The target was the pyridoxamine 5'-phosphate oxidase N-terminal domain-containing protein from Marinitoga.

Target sequence: MDKKEVMKKLGKFLAETKTGVLGWVNKDGYPELRWMSPCLMPYNTDCTYAITLEDFPKVNDLKNNGKVQWLIQNKSLTEVINIYGKINIIEDALFKSEVLENLSSNLVAIWKLEDDAEFVVLETIIEEIVYYDTMKGIKERINFREE

Starting minibinder: SLYNLEGVKTYLVVYFVRKKRNLQEAISEVVAEFEEQGFVLTQIYQDDSDKWWEAFIHFKRKGYDDDDN

This is the structural model for those sequences.
Amino acid sequence: MDKKEVMKKLGKFLAETKTGVLGWVNKDGYPELRWMSPCLMPYNTDCTYAITLEDFPKVNDLKNNGKVQWLIQNKSLTEVINIYGKINIIEDALFKSEVLENLSSNLVAIWKLEDDAEFVVLETIIEEIVYYDTMKGIKERINFREE
Amino acid sequence: SLYNLEGVKTYLVVYFVRKKRNLQEAISEVVAEFEEQGFVLTQIYQDDSDKWWEAFIHFKRKGYDDDDN
Repeated sequence: MDKKEVMKKLGKFLAETKTGVLGWVNKDGYPELRWMSPCLMPYNTDCTYAITLEDFPKVNDLKNNGKVQWLIQNKSLTEVINIYGKINIIEDALFKSEVLENLSSNLVAIWKLEDDAEFVVLETIIEEIVYYDTMKGIKERINFREE
Repeated sequence: SLYNLEGVKTYLVVYFVRKKRNLQEAISEVVAEFEEQGFVLTQIYQDDSDKWWEAFIHFKRKGYDDDDN
């Protein structure tokens, strides 16, 4: 399986479930986990995109250590993608608007955001994917890093 | 806030943000609005800061059966 094929599966899983678990290391060195609703852009970026508010503790944690994992699976829990990557926090207004539009197109609706709510985009630059198919006993490692 | 939800046949996620106050009441209001439009709550994921609650509220279309698809 190459990069293009695994990104297509990732897009399918996100279209089906709209769910992933973000894992990161907090300022005290403990792992933190949260369910979130990431998306892919309609063009190839080798990245995932999610939103949260700027003042949340996870944003400060990610500024300190941007190395993360995502856990994303199909509805039946028979296929799993682990994403190893690094988060960039994006505040650019034009790009934030593009991500919001893309989330809406993927049926992640934003409900009554207050005027003083400042959100950021979590752009995960994918470094490696591990794909599992438990019914077939498949494990594949796809390297996104260039050497 | 006034999505055209009639085209949504399977399921939807709502990203919901409110200033800190009675979270249960705020969630009940969102859930009631979407239930009125033919959805049922399935899951909620949430986080908080000093000022805000954020939530990802999952709904499925009433009558949708996951095993059929």

Every structure and every effect on binding described here was predicted computationally, and none was measured.

Round 1 tested Y15→R in the binder's first strand. The tyrosine had packed against target I51 and I110 and formed backbone hydrogen bonds with target A109 and W111. Predicted binding was reduced, and the starting design remained the incumbent. The mutant could not be placed on the target with confidence, perhaps because a flexible, charged side chain substituted poorly for a ring in nonpolar surroundings.

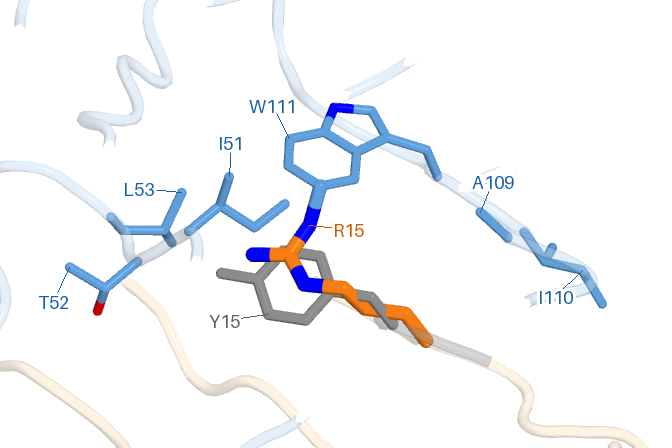
Binder Y15→R near target I51, A109, I110 and W111, with the old side chain in gray, the new one in orange and target residues in blue. Each close-up shows one of several predicted models, with close polar atoms joined by dashes; the description keeps to bonds found in a majority of the models.

Round 2 introduced H58→R in the third strand, where the histidine only grazed target T17, K18, T19 and S37. Predicted affinity was higher, and this variant became the incumbent. The arginine hydrogen-bonded to target T19 and the backbone of target T17, probably helped by its longer reach. The pose also shifted, and the first strand changed register: binder V14 now paired with target A109 and W111, binder Y11 lay against target L107 and A109, and binder L12 met target K18.

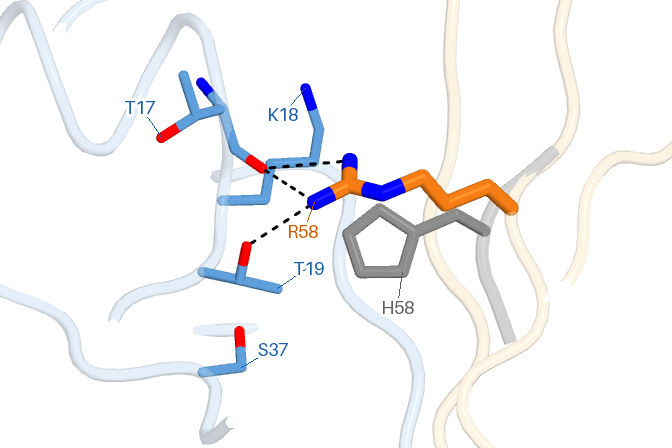
Binder H58→R beside target T17, K18, T19 and S37.

Round 3 combined F34→V in the binder's helix with S49→H in a loop. The phenylalanine had rested on target W111, while the serine hydrogen-bonded to target D55 and touched target F56. The pair came out far behind in the prediction. No reliable pose emerged. Loss of the aromatic ring or crowding by the histidine could have been responsible.

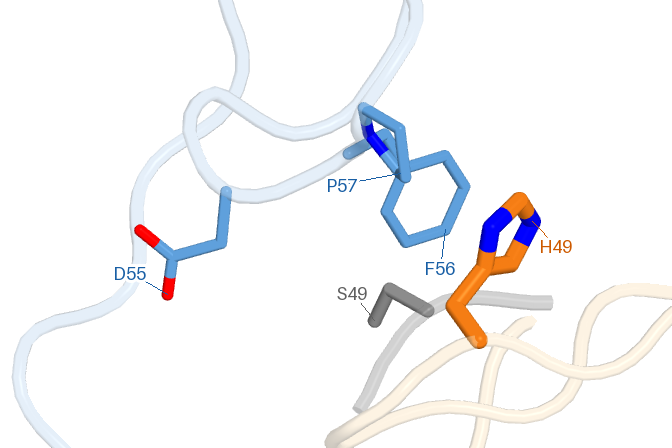
Binder S49→H with target D55, F56 and P57.

In round 4, the mutations were F16→H, F34→N and W53→I. Binder F16 had packed against target L53, F56 and I110, binder F34 lay on target W111, and binder W53 brushed target F56. The design ranked much lower. In a shifted pose, the histidine only skimmed target E114 and the other new residues had no stable partner. Replacing a buried phenylalanine with a polar ring was plausibly costly, although the mutations could not be judged separately.

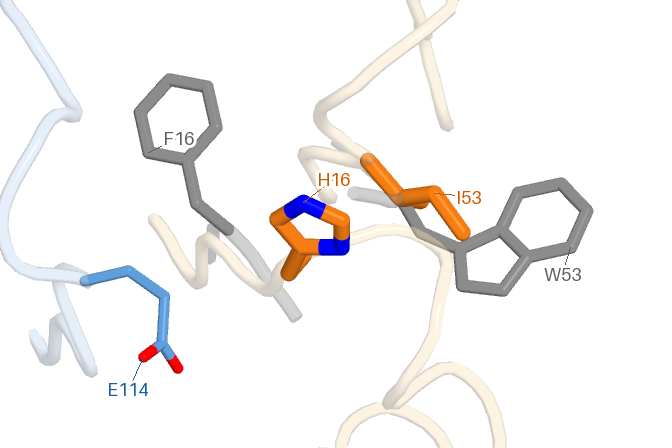
Binder F16→H and W53→I near target E114, with the old binder superimposed on the new pose.

Round 5 made the single mutation V14→F. This first-strand valine packed on target I110 while its backbone paired with target A109 and W111. The predicted effect was strongly negative. The model found no dependable pose, suggesting that a bulky ring did not fit where the two backbones came together.

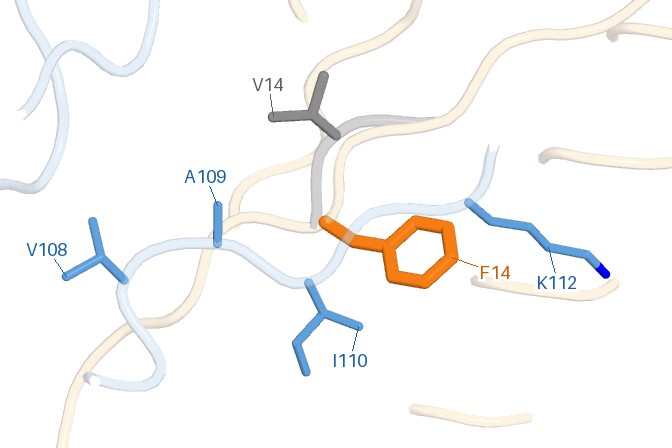
Binder V14→F with target V108, A109, I110 and K112.

Round 6 returned to that valine with V14→M and added Q46→T at a second-strand position without a steady target contact. Predicted affinity was much lower. The methionine still touched target I110, but its backbone bonds to target A109 and W111 disappeared as the pose moved, and the threonine gained a backbone hydrogen bond to target R34. Like phenylalanine, methionine lacks the β-branching that favors an extended strand, which may have weakened the pairing.

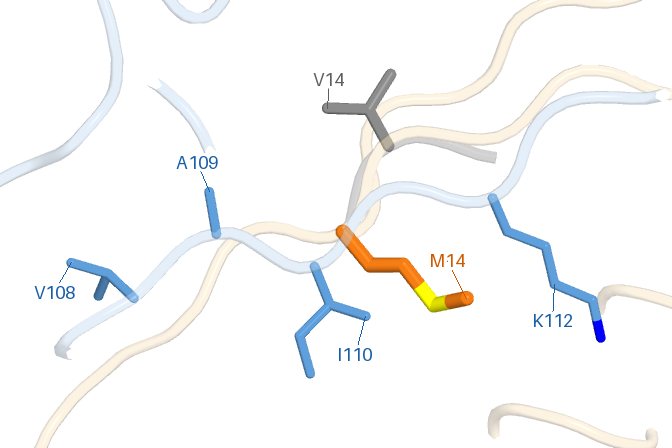
Binder V14→M with target V108, A109, I110 and K112.

Round 7 examined F34→Q alone, replacing the helix residue that lay against target W111. This variant fell far behind the incumbent in the prediction, and its placement on the target was uncertain. Together with the valine and asparagine variants, it suggested a need for a large hydrophobic side chain here, either to cover the tryptophan or to support the binder's own fold.

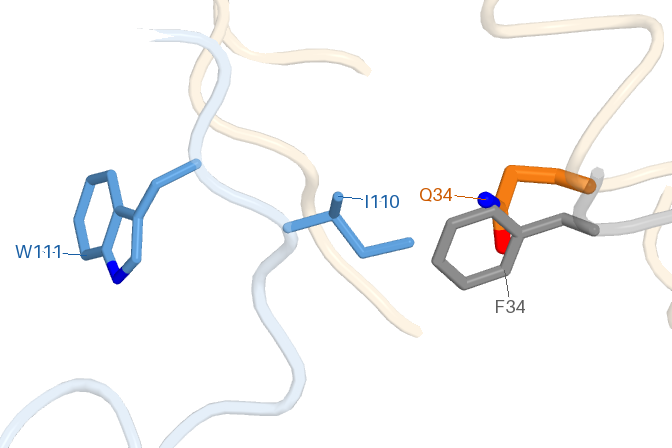
Binder F34→Q near target I110 and W111.

Round 8 brought together T10→E, V14→I and A26→V. Binder T10 had hydrogen-bonded to target K18, V14 paired with the target strand beside I110, and A26 in the helix had no regular partner. Predicted binding was improved, and all three mutations were carried forward. The glutamate formed a salt bridge with target K75, the isoleucine preserved the valine's contacts, and the new valine grazed target L113. Binder F16 gained packing on target T52 and K112 and a backbone bond to target L113. Isoleucine fitted the apparent preference for β-branching, but no mutation could be credited individually. Binder F34 lost contact with target W111, hinting that its importance lay partly within the binder.

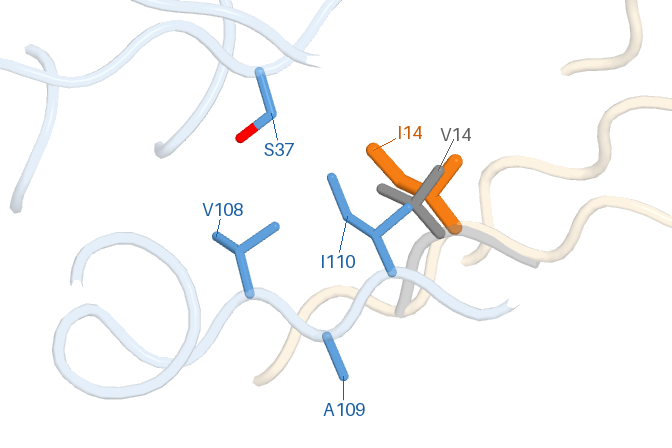
Binder V14→I with target S37, V108, A109 and I110.

Round 9 paired L12→V with K20→R. The first-strand leucine had packed on target K18 and V108, with backbone bonds to target L107 and A109, whereas the loop lysine only brushed target E114. The variant ranked lower. The valine kept the backbone bonds and the K18 contact but no longer reached V108, and the arginine remained marginal. The shorter side chain at position 12 was the likelier cause.

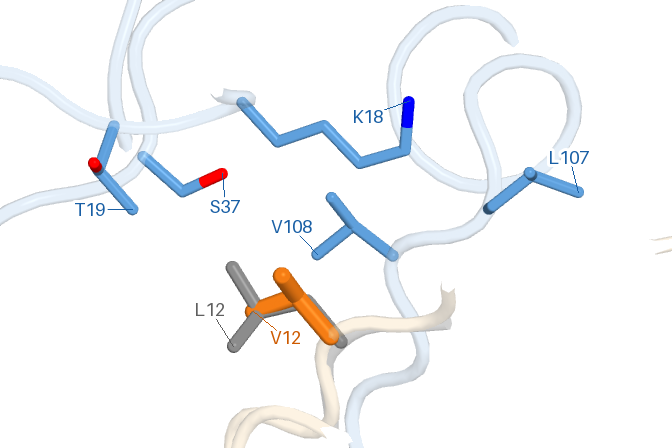
Binder L12→V with target K18, T19, S37, L107 and V108.

Round 10 tested R21→Q and D48→H. Binder R21, in the loop after the first strand, lay against target L113 and formed a salt bridge with target E114, while binder D48 skimmed target F56 and P57. Predicted binding was sharply reduced. The glutamine made only a glancing contact with E114, and the histidine stayed peripheral. Binder F16 also lost target T52 and F119. Removing the arginine may have loosened this end of the interface.

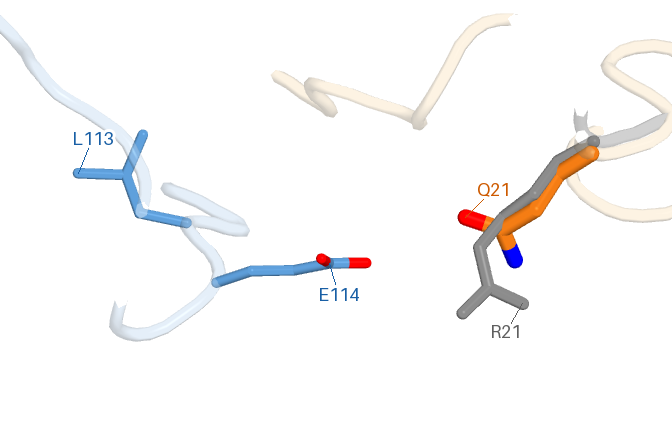
Binder R21→Q beside target L113 and E114.

In round 11, Y11→L replaced a first-strand ring that had covered target L107 and A109. Predicted affinity was lower. The leucine met target V108 and I110 instead, and the backbone of binder L12 exchanged target L107 for I110. This slippage suggested that the tyrosine helped hold the strand in register.

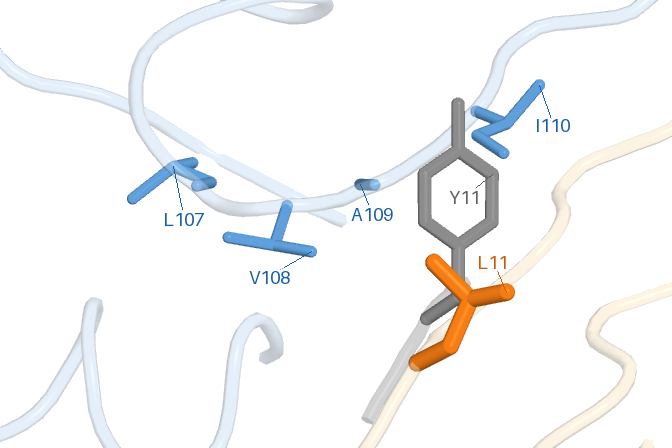
Binder Y11→L with target L107, V108, A109 and I110.

Round 12 comprised F16→I, R18→Y and R21→M. Binder F16 had filled a pocket lined by target T52, L53, F56, I110, K112 and F119, while binder R18 and R21 formed salt bridges with target D116 and E114, respectively. The predicted effect was negative and large. The pose shifted, leaving the isoleucine against target W111, the tyrosine against target E114 and the methionine without a stable contact. The vacated pocket and the lost charges were each plausible causes.

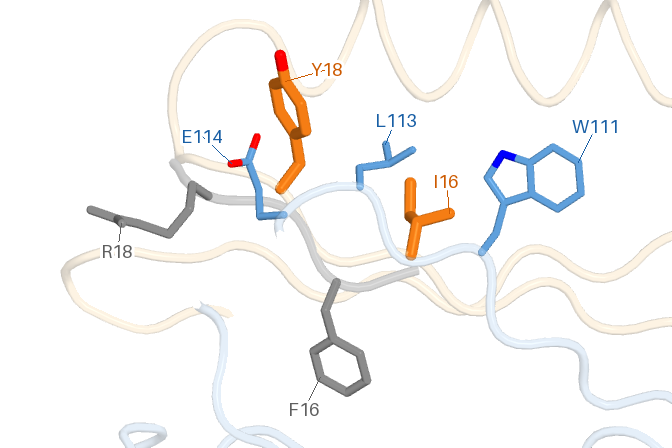
Binder F16→I and R18→Y near target W111, L113 and E114, with the old binder superimposed on the new pose.

Round 13 tested Y15→L, at a residue that by then packed on target W111 and L113. The mutant came out behind in the prediction. The leucine retained both partners, so the local contacts did not explain the result, although a distant salt bridge between binder D47 and target K58 was lost. With arginine also disfavored in the earlier pose, a ring may simply have suited this strand position better.

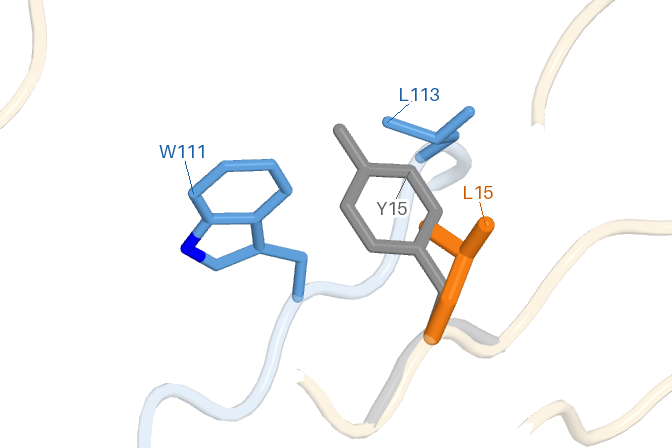
Binder Y15→L against target W111 and L113.

Round 14 combined R18→H, V26→F and Y45→G. Binder R18 had engaged target E114 and D116, V26 grazed target L113, and Y45 in the second strand packed on target W35. The design ranked far lower. In an altered pose, the histidine lay on target L113, the phenylalanine met target W111, and the glycine scarcely reached W35. Losing the salt bridge and the tyrosine's packing may both have mattered, and glycine could also have destabilized the strand.

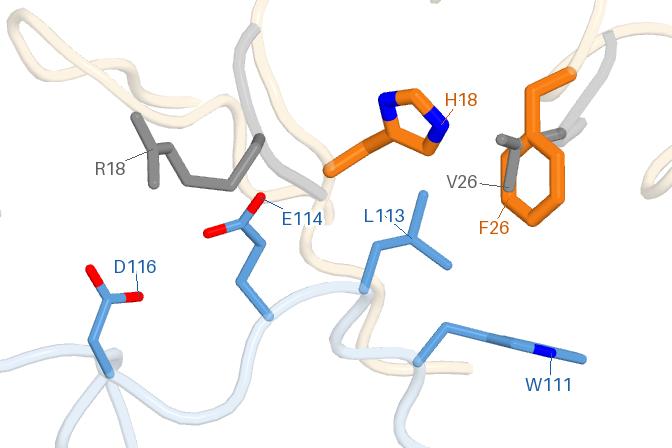
Binder R18→H and V26→F with target W111, L113, E114 and D116.

Round 15 introduced S1→G and F56→M. The binder's N-terminal serine had no steady contact, and its third-strand phenylalanine packed on target W35 and M36. The variant came out ahead in the prediction and replaced the incumbent. The methionine kept both partners and also reached target T19, while binder Y45 gained a hydrogen bond to the backbone of target W35. A flexible side chain may have fitted this surface better. The glycine made no stable contact, but its contribution was not tested separately.

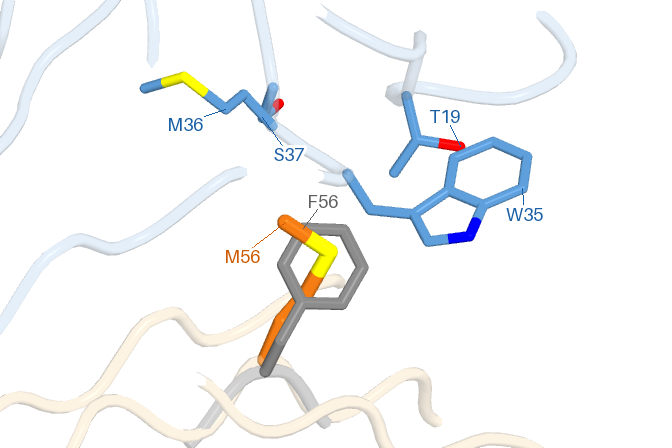
Binder F56→M with target T19, W35, M36 and S37.

Round 16 tested V17→E, where the first-strand valine had rested on target L113. Predicted binding was reduced. The glutamate found no lasting partner, binder F16 lost its backbone bond to L113, and binder R21 lost its packing on target L113 and E114. A negative charge probably suited neither the leucine nor the acidic loop around it.

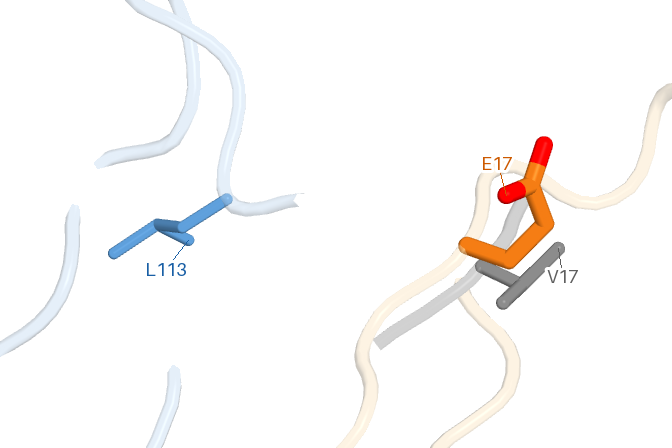
Binder V17→E beside target L113.

The best design overall was that of round 15, carrying S1→G, T10→E, V14→I, A26→V, F56→M and H58→R. It ranked far higher than the starting design, and its interface was predicted with confidence.

Final minibinder: GLYNLEGVKEYLVIYFVRKKRNLQEVISEVVAEFEEQGFVLTQIYQDDSDKWWEAMIRFKRKGYDDDDN

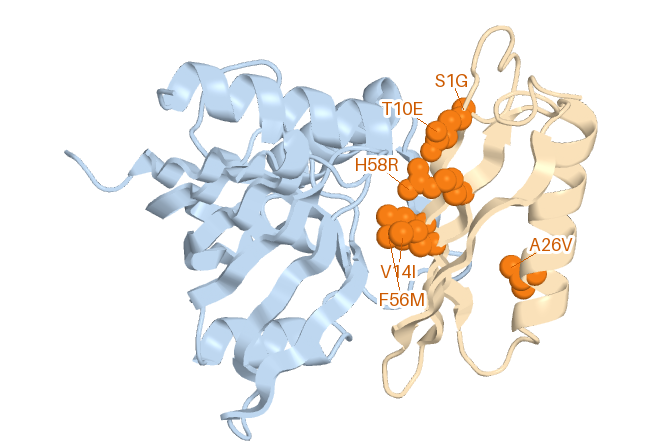
The final complex, with the target in pale blue, the binder in pale orange and side chains differing from the start as orange spheres.

The predictions favored a binder strand paired with target L107 to L113 through the backbones of binder residues 12, 14 and 16. Along it, they favored tyrosines at 11 and 15, leucine at 12, a β-branched aliphatic residue at 14, phenylalanine in the pocket at 16 and a nonpolar residue at 17. Binder R18 and R21 complemented target D116 and E114. On the other flank, the preferred design placed binder Y45 and M56 against target W35, binder D47 between target R34 and K58, and binder R58 within hydrogen-bonding reach of target T17 and T19. The predictions argued against phenylalanine or methionine at binder position 14, a negative charge at 17, and smaller or polar replacements for binder F34. Variants that removed binder F16, R18 or R21 also ranked far lower, although each carried other mutations as well.